# Mutating a helical minibinder against ribosomal protein uL23

Binding a surface where greasy side chains lie among charges and exposed backbone is a problem of chemical matching: a binder must cover the nonpolar parts without stranding the polar groups beside them. The site on large ribosomal subunit protein uL23, from the Patescibacteria group, posed this problem across strands, loops and helices.

Target sequence: MNSVLKKPILTEKTMQLASRGVFTFEVDAQADKRRIAGSVAGMYKVSVREVRTVIMHGKSRRTGKRRSVIRKPDWKKAFVRLADGQTIDAFQIGQADEKK

Starting 80-residue minibinder: HHDDEGLSPEERLRRRIIRRLRKLKRKIGFLIFASNQRIQQIKKAGEGEENKKMIKLLRKIIEILKEIIEILKEIVRALQ

Computed backbone of the complex, before any changes:
Amino acid sequence: MNSVLKKPILTEKTMQLASRGVFTFEVDAQADKRRIAGSVAGMYKVSVREVRTVIMHGKSRRTGKRRSVIRKPDWKKAFVRLADGQTIDAFQIGQADEKK
Amino acid sequence: HHDDEGLSPEERLRRRIIRRLRKLKRKIGFLIFASNQRIQQIKKAGEGEENKKMIKLLRKIIEILKEIIEILKEIVRALQ
Repeated sequence: MNSVLKKPILTEKTMQLASRGVFTFEVDAQADKRRIAGSVAGMYKVSVREVRTVIMHGKSRRTGKRRSVIRKPDWKKAFVRLADGQTIDAFQIGQADEKK
Repeated sequence: HHDDEGLSPEERLRRRIIRRLRKLKRKIGFLIFASNQRIQQIKKAGEGEENKKMIKLLRKIIEILKEIIEILKEIVRALQ
């Protein structure tokens, strides 16, 4: 019921990964690789070759004297590799400007 | 890139515009993703006539968003 894929991560680096068939998402922290693969495959009708996940610790910054450390919640990042020739359209904004 | 000193006012404006255009492209990418997610939610809700119309509308929105991305790419290329 709840979406496993929370949002695409759209940066210069992830766009380069997308040109190599690897698509990067923020996902539900409780989602395992199987749920992530199923969600991507079902949403985009693609074949998922591999899913890697990593827990990202919220960025902490010293922002002032009294705000010594403000820690954001942990979140999960997923790297989803698709079968050759398959893409996800949200990631077509980068240098995939020329068809390739 | 943080270093704007030594650039003419015209070049500083050009770089600022390019950065804003790239940011806009990323926002559109997020909208495409959200629209695809909405389509999936509607498909799970059933195949009523209203649902078919909404999916068709969302697909048209995605196509328009893709066209906007292509225009933005052309503008950035022309500014560089």

All structures and binding changes described here came from a computer model evaluating predicted interfaces, and none was measured. Each step mutated the current lead, the best design up to that point, and was compared with it.

## Step 1: Phe33→Ile + Ile69→Ala

Phe33→Ile + Ile69→Ala scored far below the starting design and was dropped. In the binder's first helix, Phe33 had nestled against target Leu5, Lys6, Lys7, Pro8, Phe25 and Met43. In its second helix, Ile69 had covered target Ile93. Both replacements removed nonpolar surface, a plausible cost, but the variant could not be placed reliably, so its contacts were unknown.

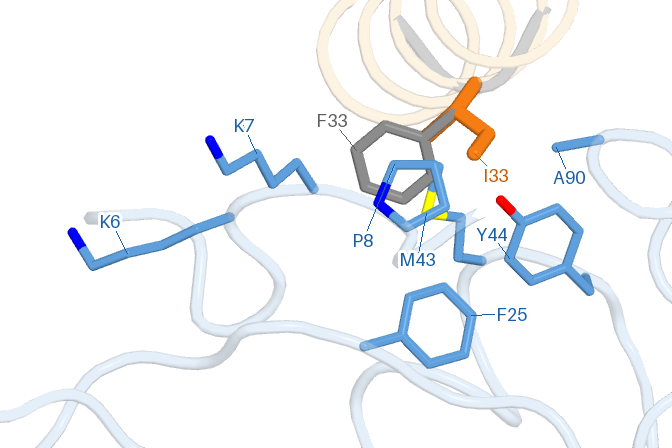
Phe33→Ile overlaid on the earlier pose near target Pro8, Phe25 and Met43, with the old side chain gray, the new one orange and target residues blue. Dashes in these pictures mark polar contacts in a single prediction; only those that persist from model to model count as bonds in the text.

## Step 2: Phe30→Trp + Phe33→His

The pair Phe30→Trp + Phe33→His was predicted to destabilize the complex greatly. Binder Phe30 had rested on target Pro8, beside Phe33. Tryptophan added bulk there, while histidine put a smaller, polar ring into largely nonpolar surroundings. No dependable binding arrangement emerged, and either mutation could have been responsible.

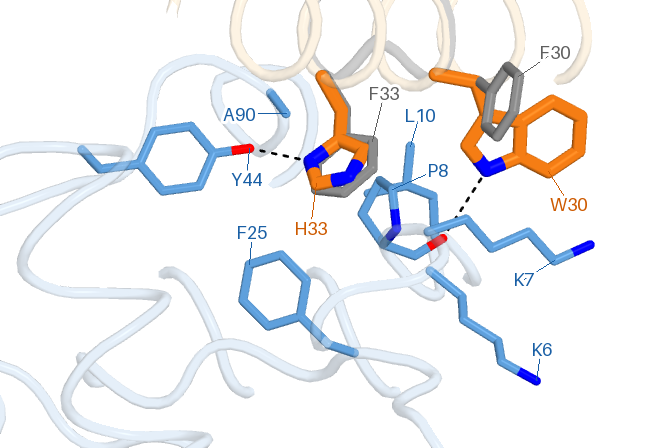
Phe30→Trp and Phe33→His near target Pro8, Leu10 and Phe25.

## Step 3: Ile62→Glu + Ile69→Leu

Ile62→Glu + Ile69→Leu was expected to hurt binding badly. Ile62, in the binder's second helix, had only grazed target Asp89, and a glutamate there might have been repelled by that acid. Leucine also reshaped the side chain that had met target Ile93. With the variant's position uncertain, neither explanation could be checked.

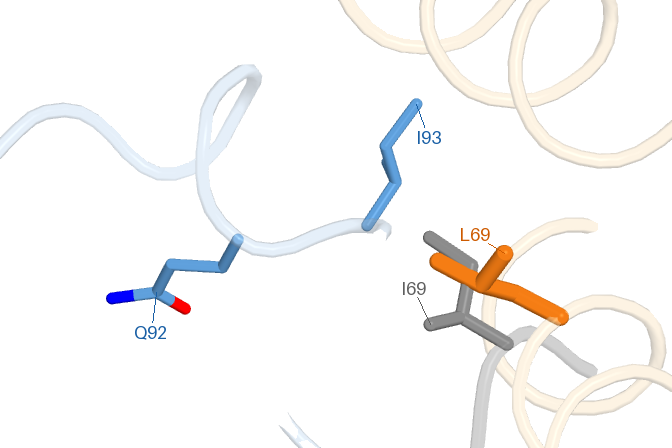
Ile69→Leu beside target Gln92 and Ile93.

## Step 4: Gly29→Ile + Ile32→Val

With Gly29→Ile + Ile32→Val, the design scored far below the current lead. Binder Gly29 had lain just within reach of target Leu10, Ala90 and Ile93, while Ile32 leaned on target Asp89 and Ala90. A branched side chain may have crowded the space over the glycine, and valine shortened its neighbor's reach, but no trustworthy complex was available to show either effect.

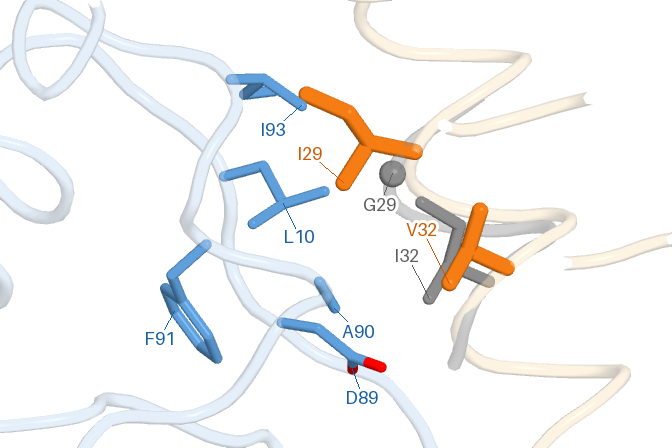
Gly29→Ile and Ile32→Val overlaid on the earlier pose near target Leu10, Asp89, Ala90 and Ile93.

## Step 5: Lys25→Ile

Lys25→Ile was expected to reduce affinity sharply, and the starting design remained the current lead. From the binder's first helix, Lys25 had hydrogen-bonded to the backbone of target Ile93. Isoleucine's side chain could not make that bond, and the model found no convincing placement to show what it did instead.

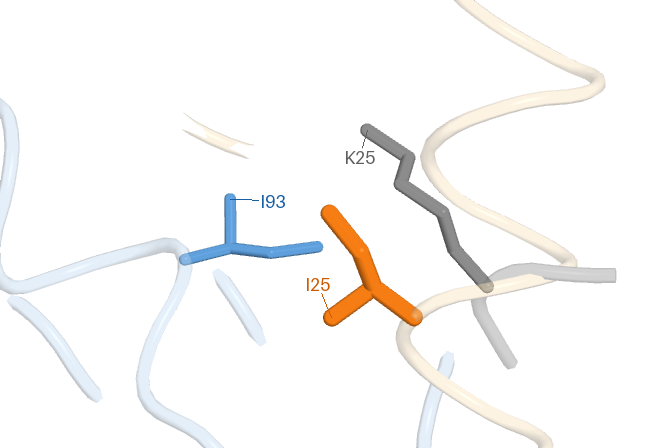
Lys25→Ile beside target Ile93.

## Step 6: Lys25→Leu

Lys25→Leu scored far above the starting design and became the current lead. Leucine traded the backbone hydrogen bond for nonpolar contact with target Ile93, while binder Lys73 stopped leaning on that residue. The bond was therefore dispensable, yet greasiness alone could not explain the gain, given step 5. Shape probably mattered: leucine branches farther from the backbone than isoleucine and sits more comfortably in a helix.

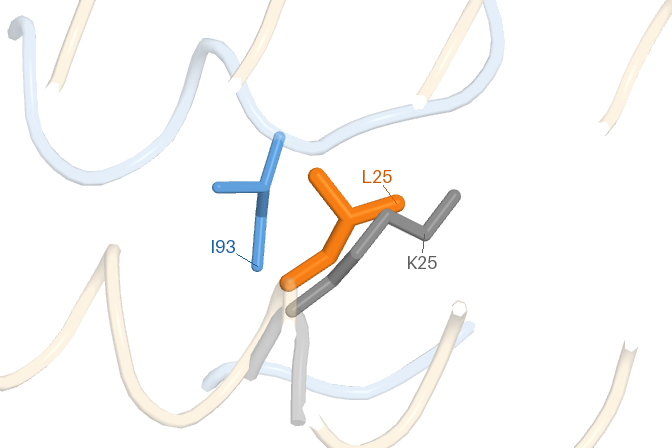
Lys25→Leu beside target Ile93.

## Step 7: Phe33→Lys + Arg77→Tyr

A large loss of affinity was predicted for Phe33→Lys + Arg77→Tyr. Arg77, late in the binder's second helix, had merely brushed target Ala96, whereas Phe33 had been deeply engaged. Placing a charge near target Pro8 and Phe25 was thus the likelier problem, though the variant's binding arrangement stayed unresolved.

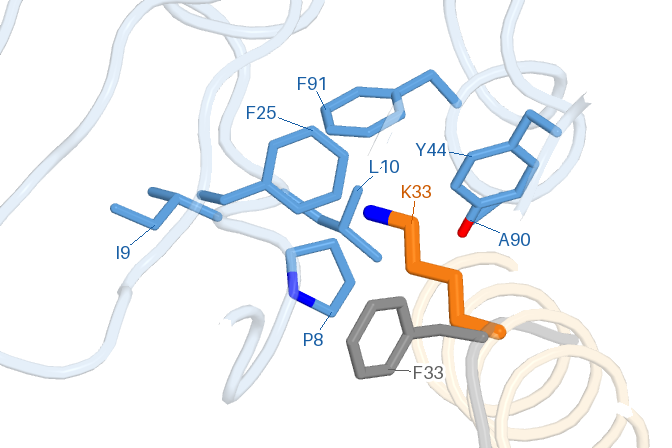
Phe33→Lys overlaid on the earlier pose near target Pro8, Phe25 and Tyr44.

## Step 8: Phe30→Leu

Phe30→Leu left the predicted affinity essentially unchanged and was not kept. In the current lead, binder Phe30 lay against target Pro8 and Leu10, and leucine reached both as well. This patch apparently did not require an aromatic ring.

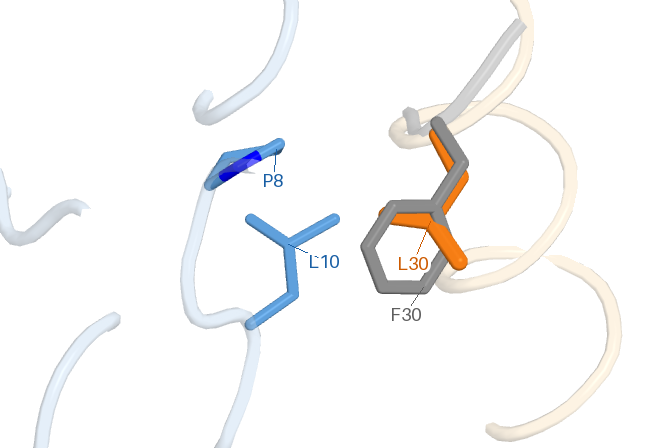
Phe30→Leu beside target Pro8 and Leu10.

## Step 9: Asn36→His + Gln37→Arg

Together, Asn36→His + Gln37→Arg were predicted to stabilize the complex, and both were carried forward. Binder Asn36 had touched target Met43 and hydrogen-bonded to target Asp89. Histidine preserved both interactions and also laid its ring against target Tyr44 and Asp89.

Next door, binder Gln37 had contacted target Met43 and hydrogen-bonded to Ser3 and the Leu5 backbone. Arginine exchanged these for a bond to the target's Lys6 backbone. Histidine's broader contact offered a plausible explanation, but neither mutation was tested alone.

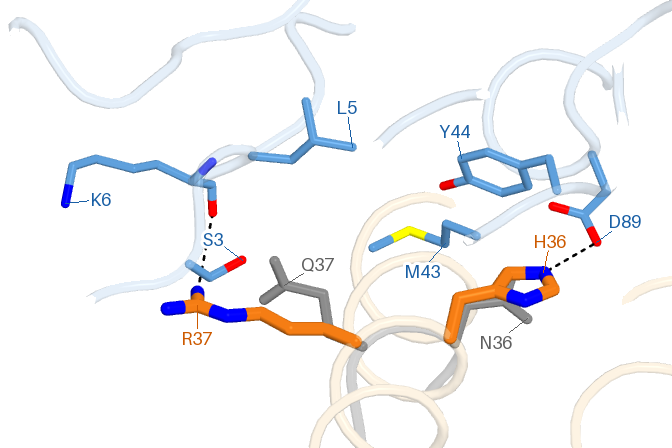
Asn36→His and Gln37→Arg among target Ser3, Leu5, Lys6, Met43, Tyr44 and Asp89.

## Step 10: Leu25→Ala + Arg37→Lys

Leu25→Ala + Arg37→Lys scored below the current lead and was set aside. Alanine still touched target Ile93, but binder Arg26 lost contact with it. Lysine at 37 bonded to the backbone of target Leu5 as well as Lys6, and binder Lys66 and Ile69 gained contacts with target Gln92. Thinner coverage of Ile93 may have outweighed these additions, although the lysine could also have contributed to the loss.

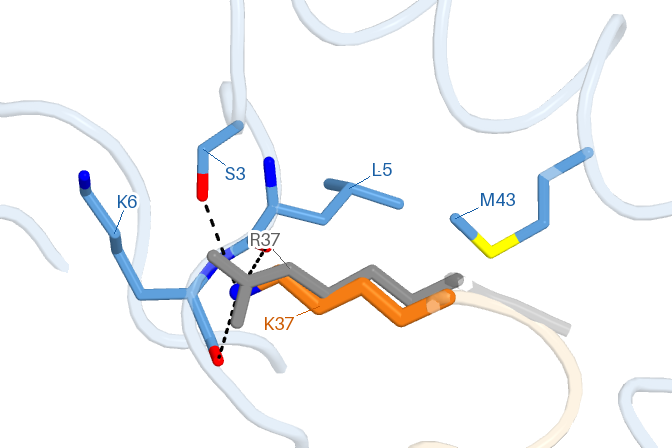
Arg37→Lys near target Ser3, Leu5, Lys6 and Met43.

## Step 11: Arg26→Gln

Arg26→Gln scored about level with the current lead, which stayed in place. Arginine, in the binder's first helix, had stretched across target Leu10 and Ile93. The shorter glutamine kept Leu10 and hydrogen-bonded to its backbone but let go of Ile93, so gain and loss may have cancelled.

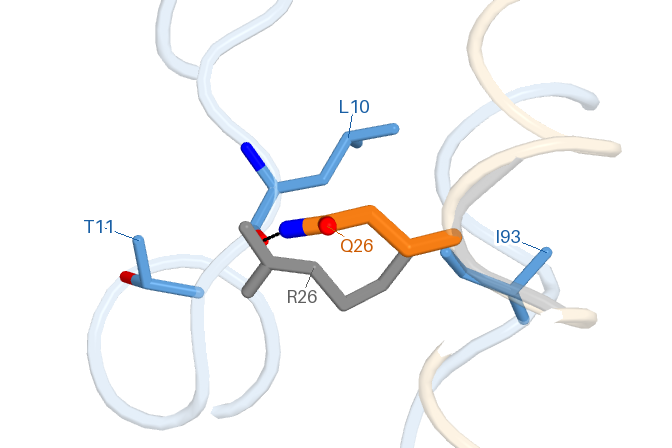
Arg26→Gln near target Leu10, Thr11 and Ile93.

## Step 12: Arg26→Lys + Ile32→Leu

Arg26→Lys + Ile32→Leu was expected to enhance affinity and became the current lead. Lysine made the same kind of bond to the target's Leu10 backbone as glutamine had, while its long carbon chain retained both Leu10 and Ile93. Binder Leu32 met target Asp89 and Ala90, just as isoleucine had. Lysine's combination of contacts may have helped, as may leucine's preference for helices, and the credit could not be divided.

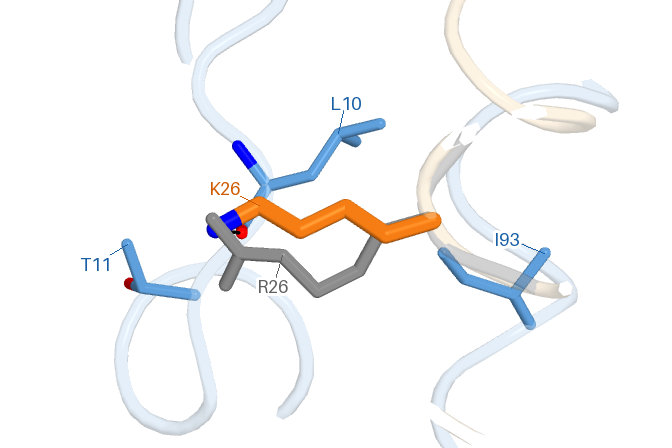
Arg26→Lys near target Leu10, Thr11 and Ile93.

## Step 13: Phe30→His + Gln80→Arg

Predicted binding hardly moved with Phe30→His + Gln80→Arg, and neither was retained. Histidine kept phenylalanine's contacts with target Pro8 and Leu10. At the binder's tail, Gln80 had lacked a steady partner, whereas arginine formed a salt bridge with target Asp97 and bonded to the Ala96 backbone. Such exposed interactions may be worth little against competing water, or they may have offset a cost from histidine.

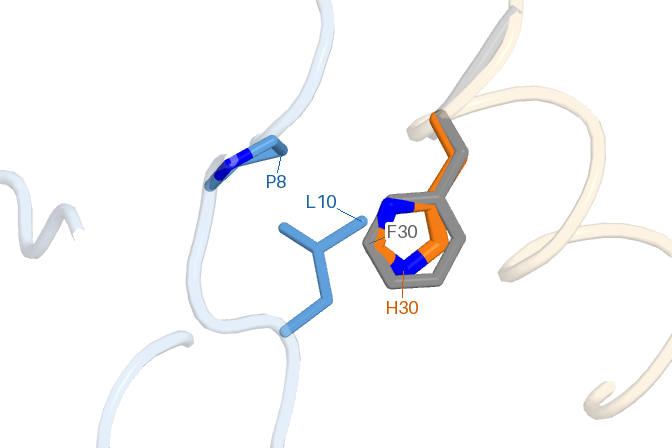
Phe30→His beside target Pro8 and Leu10.

## Step 14: Leu32→Trp + Phe33→Thr

Leu32→Trp + Phe33→Thr was predicted to destabilize the complex severely. Tryptophan may have been too large where binder Leu32 had met target Asp89 and Ala90, and small, polar threonine could hardly cover the surface beneath Phe33. The model could not settle on a complex, leaving both ideas unconfirmed.

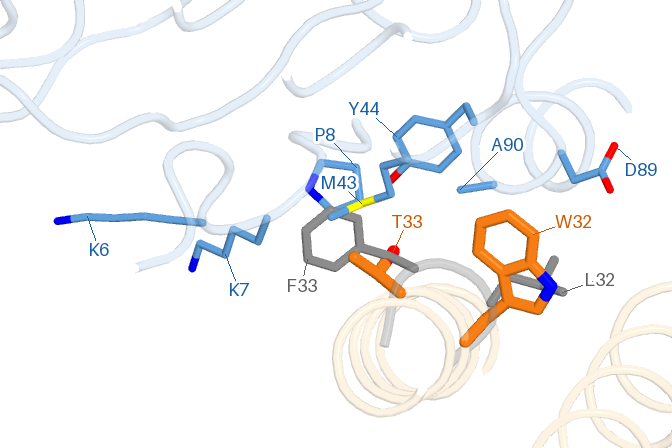
Leu32→Trp and Phe33→Thr near target Pro8, Met43, Tyr44, Asp89 and Ala90.

## Step 15: Phe30→Pro + Gln40→Asp

Phe30→Pro + Gln40→Asp was expected to hurt binding and was discarded. Proline kept target Leu10 but lost Pro8, and aspartate only skimmed target Gly42 and Met43, where binder Gln40 had rested on Met43. The disturbance spread: binder Lys26 no longer lay against target Leu10, and Phe33 lost Met43. Proline lacks the backbone hydrogen that a helix uses and may have distorted the first helix, though the short, charged aspartate could also have mattered.

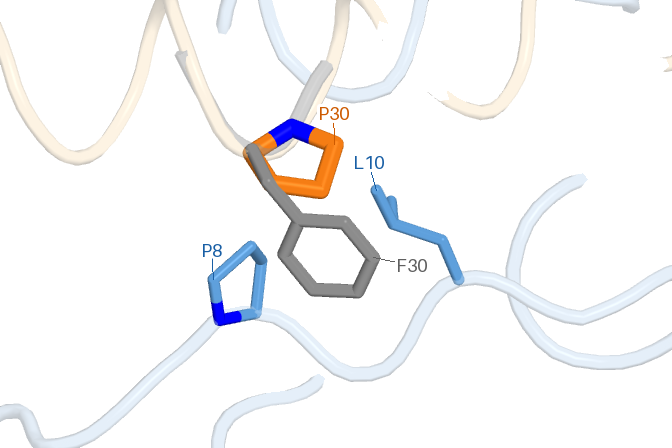
Phe30→Pro beside target Pro8 and Leu10.

## Step 16: Arg22→Tyr + Phe33→Gln

The variant Arg22→Tyr + Phe33→Gln scored far below the current lead. Binder Arg22 had made only glancing contact with target Ala96, so swapping the Phe33 ring for a polar amide was the stronger suspect. Again the placement was too uncertain to reveal new contacts.

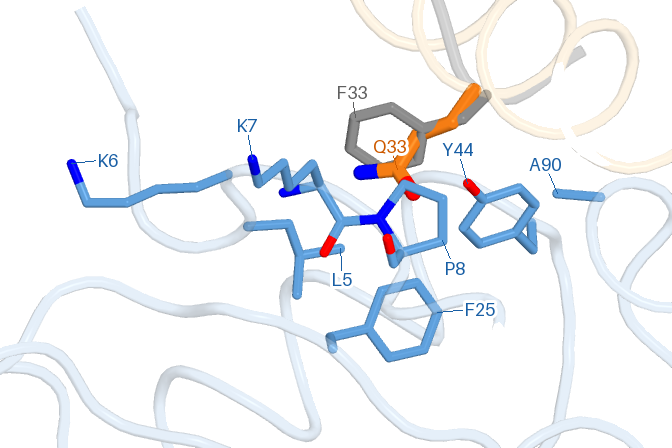
Phe33→Gln near target Leu5, Pro8, Phe25 and Tyr44.

## The resulting design

The best design was the one from step 12, carrying Lys25→Leu + Arg26→Lys + Ile32→Leu + Asn36→His + Gln37→Arg. It scored far above the start, and its interface was predicted with confidence.

Final sequence: HHDDEGLSPEERLRRRIIRRLRKLLKKIGFLLFASHRRIQQIKKAGEGEENKKMIKLLRKIIEILKEIIEILKEIVRALQ

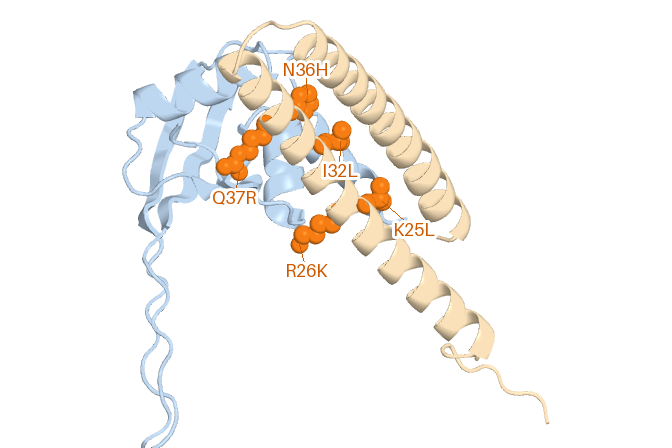
The whole final complex, with the target pale blue, the binder pale orange and the side chains that differ from the start as orange spheres.

## What this target wants from a binder

The predictions favored a first helix anchored by binder Phe33 against target Leu5 through Pro8, Phe25 and Met43. Every variant lacking that ring scored far lower, although each carried a second mutation. They also favored nonpolar cover for target Ile93, with leucine at binder position 25 giving the clearest single gain and Ile69 adding contact from the second helix.

Around these, the preferred binder residues combined carbon surface with polar groups: Lys26 spanning target Leu10 and Ile93, His36 reaching Met43, Tyr44 and Asp89, and Arg37 and Gln40 lying on Met43 in the final model. Leu32 covered target Asp89 and Ala90. The mutations at 26 and 32, and at 36 and 37, were supported only as pairs. Position 30 was more permissive, accepting leucine and, alongside another mutation, histidine.

The predictions argued against isoleucine at 25 and against replacing Phe33. Less certainly, because the mutations were paired, they disfavored alanine at 25, bulk at 29 or 32, proline at 30, acids at 40 or 62, and changes to Ile69. Extra hydrogen bonds or salt bridges alone were no assurance of better predicted binding.